Designing a minibinder against insulin-like growth factor-binding protein 7

The target was insulin-like growth factor-binding protein 7 from Percomorphaceae.

Target sequence: LNSVCLPPAPVIVTPPGQVYNVSGSQVYLSCEAVGVPTPVLTWRKVLGGKRKAALLPGDRDNLAIQTRGGPEKHQVTGWVLISPLTEEEDGSYECHAFNSKGEASAIGEIHLVESIDEIKTGLKEDEL

Starting binder sequence: DLERLKLKIYNAFREAGWKRLDIRFEEEGNRFVVKSKRDDDDDSEDEMMFRASQVERHIEIFRRFQ

Co-folded model of the target and the binder:
Amino acid sequence: LNSVCLPPAPVIVTPPGQVYNVSGSQVYLSCEAVGVPTPVLTWRKVLGGKRKAALLPGDRDNLAIQTRGGPEKHQVTGWVLISPLTEEEDGSYECHAFNSKGEASAIGEIHLVESIDEIKTGLKEDEL
Amino acid sequence: DLERLKLKIYNAFREAGWKRLDIRFEEEGNRFVVKSKRDDDDDSEDEMMFRASQVERHIEIFRRFQ
């Protein structure tokens, strides 16, 4: 069935996932929500070991926020775009969708790693 | 100056096909907000928001993620 009932309260239909990469790379998180009326989508970075979060883009020179939607689309997609990735971007990110009927959120993660080949769960090896 | 930066932003976003651009500088937060509305339809809206420092770096981010 391709017939979709769009809910009044927001629903996150594509939550952000987990992204792994090295310092200096380009990464993004994405999040997609539906709702009637079209939700407003915002991003926050979860801070420290406390339950605090900072609204993005904040004051970072390597980060931008992009959204695509519209008032009659009943769907909004948001992105956190980062280039280059540094230790400051490592951590958890909250995608938050809000309208007059409710709200929803989901957590994504960016993991800074030392080398991609050290996560050889797929056993791929780069040629020298 | 602000008007030269807006022109750089305008040209980059137009080259990527964003039309009917509204480029605002928000003093609170020191950031640019670039909005685009498609054609004669208010349904489709694109927006990008980034800190106003290092505008050329943010234009590069935009180009890489198009």

Nothing was measured in a laboratory: every structure and outcome here is a computed prediction.

1. With F to L at position 65, the binder was predicted to bind the target less readily. In the binder's second helix, F65 had rested against target Q26, V27, Y28 and L81, whereas leucine reached only L81. Binder H58 also lost its packing against target D61 and its hydrogen bond to the backbone of target L63. New contacts elsewhere did not compensate, which suggested that this patch needed the broad aromatic ring. The starting design remained the parent sequence, the best so far and the basis for the next round.

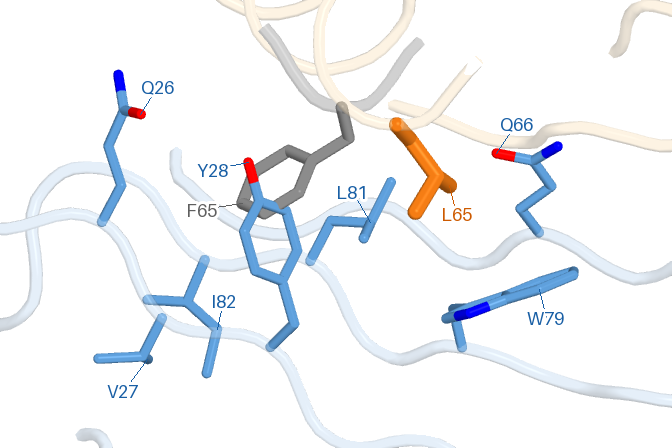
F to L at position 65, with the old side chain in gray, the new one in orange, and target Q26, V27, Y28 and L81 among the residues in blue. These views use one predicted model apiece and draw its polar contacts as dashes; a bond that most other predictions lack is treated as absent in the text.

2. D to E at position 43 likely made the binder neither tighter nor looser than the parent sequence. Binder D43 sat in a loop near the similarly charged target E72, while glutamate only grazed target G69 and G70. The substitution kept the negative charge and added little contact, which may explain the result. It was not kept.

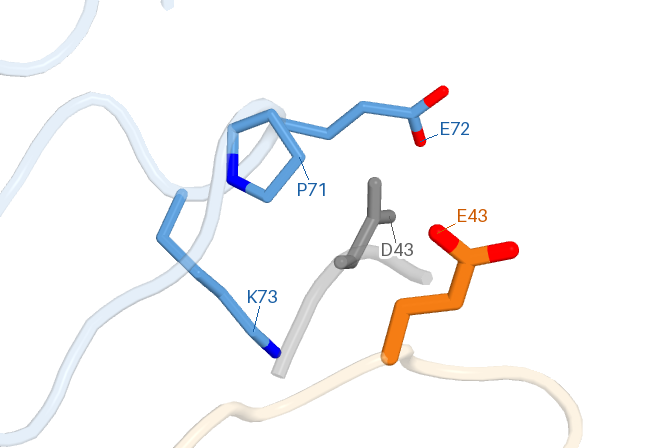
D to E at position 43, beside target P71, E72 and K73.

3. In predicted binding, E to D at position 47 was a step backward. This residue in the binder's third strand made a backbone hydrogen bond with target T67 both before and after. Elsewhere, binder M48 moved from target A64 to Q66, and binder H58 and F65 lost packing against target D61 and Q26, respectively. Aspartate generally suits strands poorly, so it may have unsettled the pairing. E47 stayed.

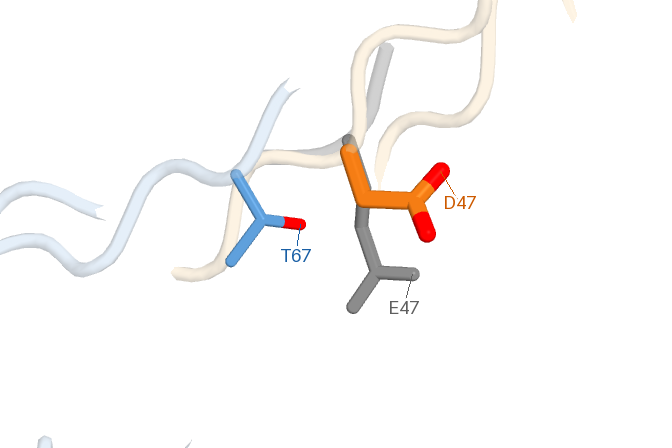
E to D at position 47, beside target T67.

4. The computed effect of Q to L at position 66 on binding was negative. The binder's terminal glutamine had brushed the target's own Q66, but leucine found no lasting partner. Binder M48 gained contact with target Q66, while binder I61 came away from target L81. That lost hydrophobic contact may have mattered more than the terminus itself. The substitution was dropped.

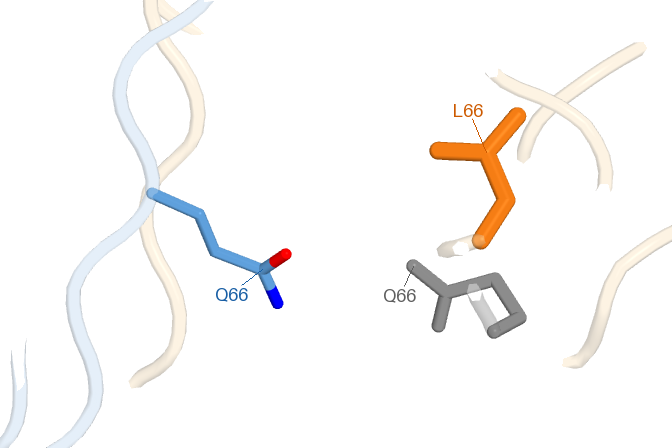
Q to L at binder position 66, beside target Q66.

5. F to M at position 65 made predicted binding weaker. Methionine still lay against target Y28 and L81 but gave up Q26 and V27, and binder H58 lost the same contacts as in round 1. With both leucine and methionine falling short, hydrophobicity alone seemed insufficient, and the size and flat shape of phenylalanine probably mattered. F65 was retained.

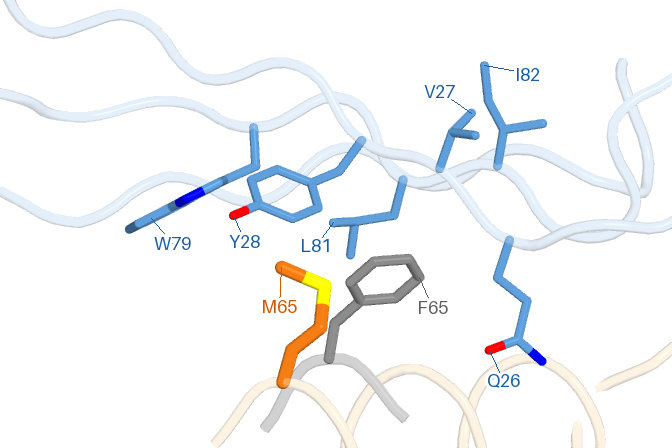
F to M at position 65, with target Q26, V27, Y28, W79, L81 and I82.

6. Following R to E at position 64, the binder was expected to hold the target more tightly. Arginine in the second helix had lain against target Q26 and hydrogen-bonded to it. Glutamate kept both interactions and added a hydrogen bond to target S83, plausibly because a carboxylate can accept bonds from separate donors. Contacts also shifted elsewhere, including a new hydrogen bond from binder D46 to target Q66, so the gain may not have been purely local. This design became the parent sequence.

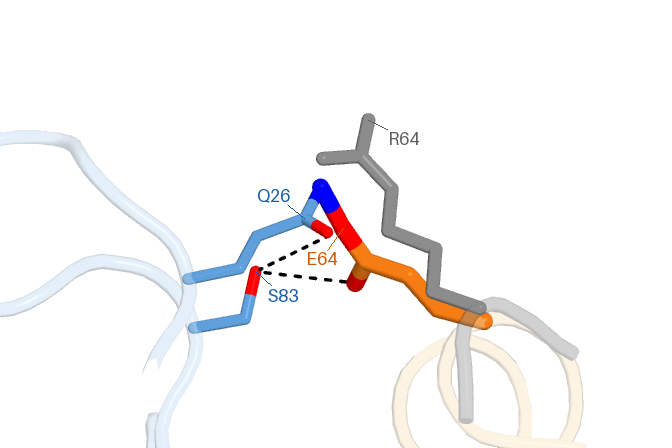
R to E at position 64, with target Q26 and S83.

7. With Q to N at position 54, the binder was predicted to bind more readily. Both amides lay against target D61 from a binder loop, so the local contact did not explain the gain. Elsewhere, binder E45 met target G70, binder F50 returned to target A64, and binder H58 recovered a hydrogen bond to the backbone of target L63. Other contacts lapsed, including the bond from binder D46 to target Q66. The shorter side chain may have let the neighboring strand and helix settle better, and it was carried forward.

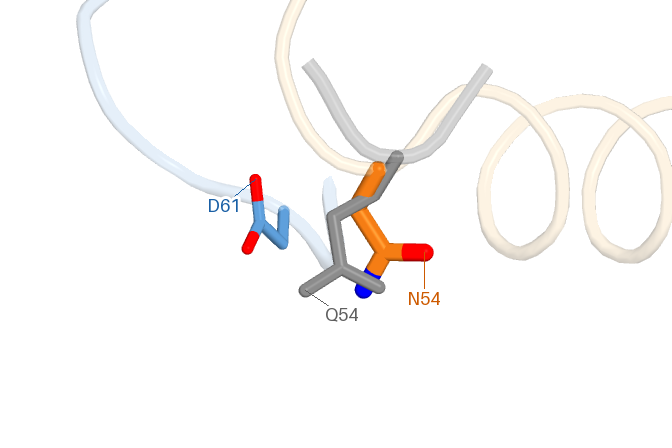
Q to N at position 54, beside target D61.

8. I to V at position 61 likely made a looser binder than the parent sequence. From the second helix, isoleucine had nestled against target N62, L63 and L81. Valine, one carbon smaller, only skimmed target S83, and the salt bridge between binder D42 and target K73 also disappeared. Although binder R51 gained a salt bridge with target D61, the partly hydrophobic patch was probably left underfilled. I61 stayed.

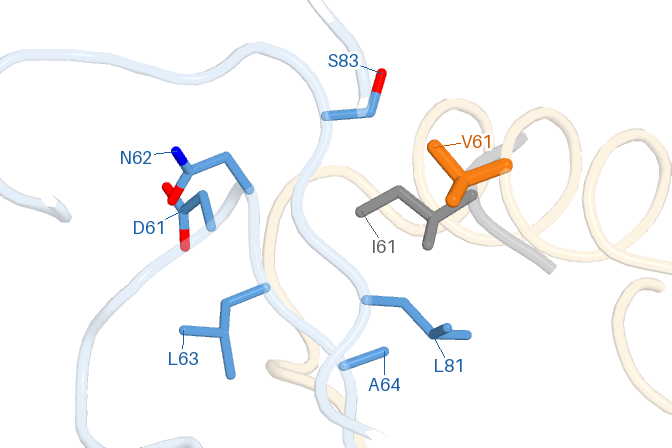
I to V at position 61, with target D61, N62, L63, A64, L81 and S83.

9. In predicted binding, R to L at position 63 was neither a gain nor a loss. Neither side chain at this position in the second helix made a persistent contact with the target. A salt bridge formed between binder R51 and target D61 without evident benefit, and the parent sequence was unchanged.

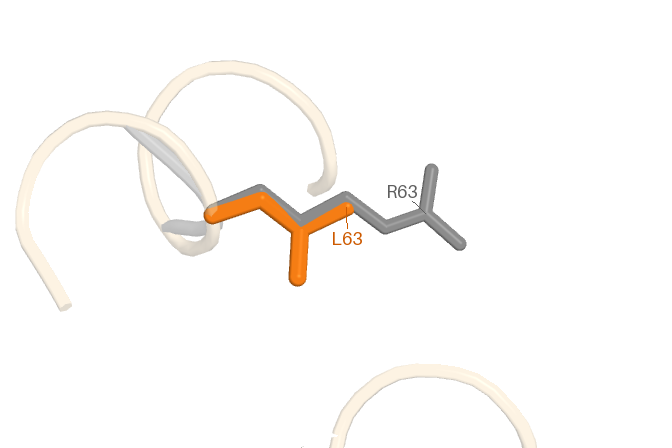
R to L at binder position 63, with no target residue near enough to show.

10. The computed effect of G to R at position 29 was neutral. Glycine in this binder loop had no regular partner, and arginine only brushed target L55. Binder M49 gained packing against target I65, and binder R51 gained polar contacts with target D59 and D61, so additional contacts did not guarantee a better prediction. G29 was retained.

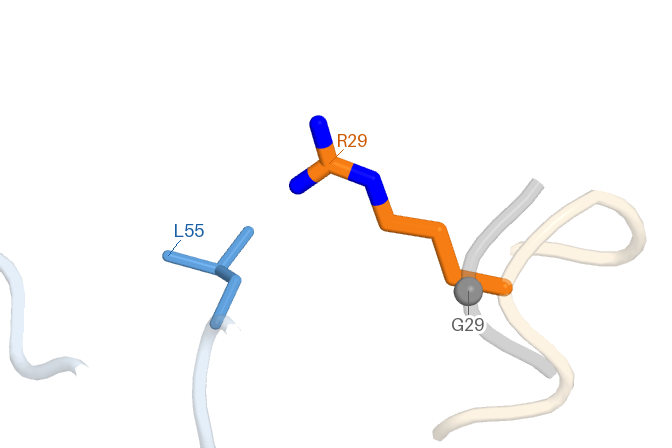
G to R at position 29, beside target L55.

11. R to F at position 51 made predicted binding stronger. Arginine in the third strand had leaned on target D59, whereas phenylalanine covered both G58 and D59. The hydrogen bond from binder E64 to target Q26 also showed up again. Glycine leaves the backbone accessible, so a flat ring may have fitted this target loop better than a flexible, charged chain. F51 joined E64 and N54 in the parent sequence.

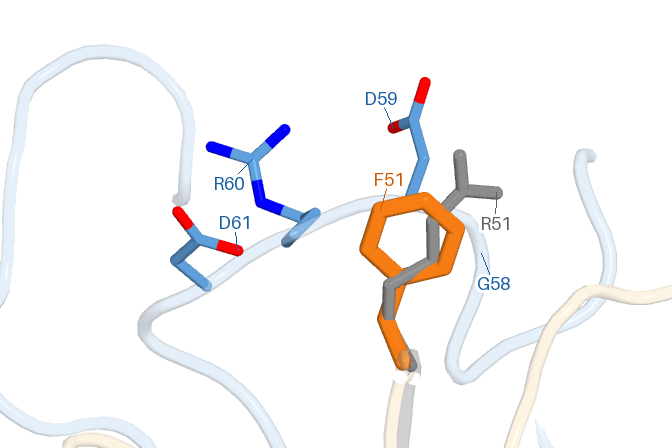
R to F at position 51, with target G58, D59, R60 and D61.

12. Following R to L at position 63, now alongside F51, the binder was expected to bind about as tightly as the parent sequence. Again neither residue engaged the target, and this time no other contacts shifted. The position appeared to lie outside the interface, and arginine stayed.

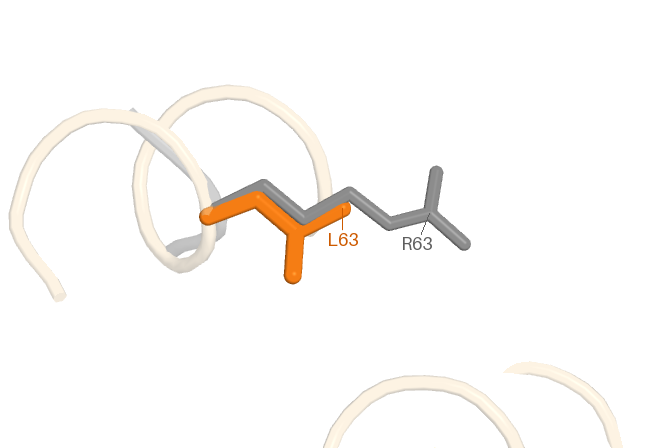
R to L at binder position 63, with no target residue within drawing distance.

13. With E to R at position 47, the binder was predicted to bind much as before. The backbone hydrogen bond with target T67 survived the charge reversal, while binder W18 gained contact with target Q66 and binder F51 slipped off target G58. Taken with round 3, this suggested that strand compatibility mattered more than charge, since glutamate and arginine both suit strands better than aspartate. The substitution was not kept.

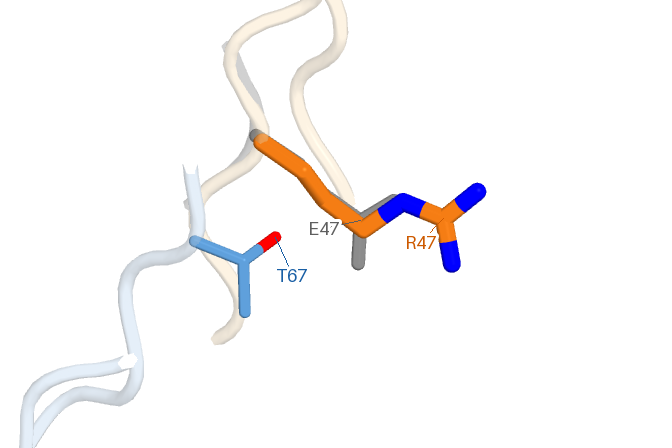
E to R at position 47, beside target T67.

14. I to V at position 61, now alongside F51, likely loosened binding. Valine settled against target S83 but gave up isoleucine's contacts with target N62, L63 and L81. Binder W18 and M48 both gained contact with target Q66, without making up the difference. The same loss in two backgrounds strengthened the inference that isoleucine's extra reach mattered, and I61 was retained.

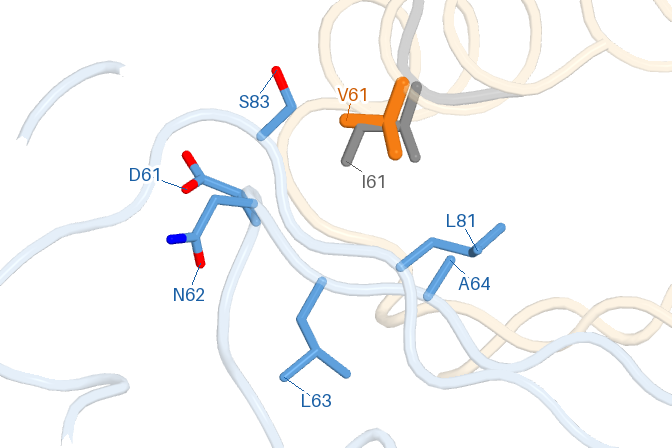
I to V at position 61, among target residues including N62, L63, L81 and S83.

15. In predicted binding, R to K at position 38 was neither an advance nor a setback. Both side chains placed a positive charge from this binder loop near target R68. Any repulsion presumably persisted, so the round said little about whether removing the charge would help. R38 stayed.

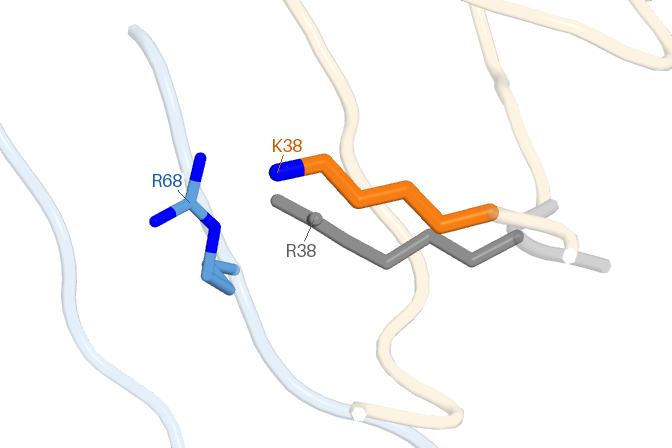
R to K at position 38, beside target R68.

16. The computed effect of S to Y at position 44 was neutral. Serine, in the loop before the third strand, had only lightly touched target G69 and K73. Tyrosine lay against target R68, G69 and K73, and binder W18 gained contact with target Q66. The contacts did not explain why this extra packing brought no benefit. The substitution was not carried forward.

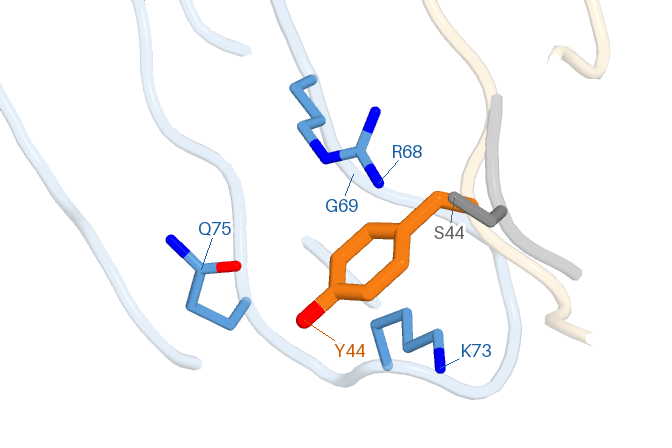
S to Y at position 44, with target R68, G69, K73 and Q75.

The best design overall came from round 11. It combined R to E at position 64, Q to N at position 54 and R to F at position 51. It was predicted to be a far better binder than the starting design, and its interface was modelled with confidence.

Final binder sequence: DLERLKLKIYNAFREAGWKRLDIRFEEEGNRFVVKSKRDDDDDSEDEMMFFASNVERHIEIFREFQ

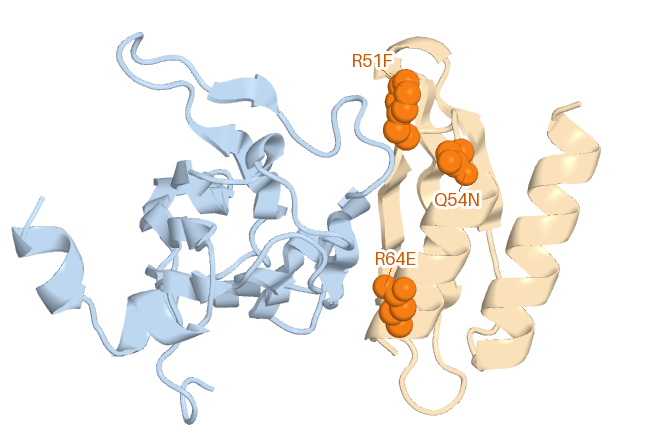
The whole final complex, with the target in pale blue, the binder in pale orange, and the side chains that differ from the start as orange spheres.

Against this target, the predictions favored a paired strand supported by a closely fitted helix. Binder E45, E47 and M49 made backbone hydrogen bonds with target G69, T67 and I65, respectively. Along that strand, binder D46 formed a salt bridge with target R68, and binder M48 and F50 lay against target A64. Binder S53, R57 and H58 added hydrogen bonds around target D61 and S83. Of these positions only 47 was varied, accepting glutamate or arginine, so the side chain preferences of the others remained untested.

The clearest predicted preferences were for phenylalanine at position 65, spanning target Q26, V27, Y28, L81 and I82, and for isoleucine at position 61, reaching target N62, L63 and L81. The predictions also favored an aromatic ring at position 51 over target G58 and D59, the shorter amide at position 54 beside target D61, and glutamate at position 64 to bond with target Q26 and S83.

Substitutions at binder positions 29, 38, 43, 44 and 63 made little predicted difference, even when they added contacts. The predictions argued against leucine or methionine at position 65, the smaller valine at position 61, aspartate in the strand at position 47, and leucine in place of the terminal glutamine at position 66.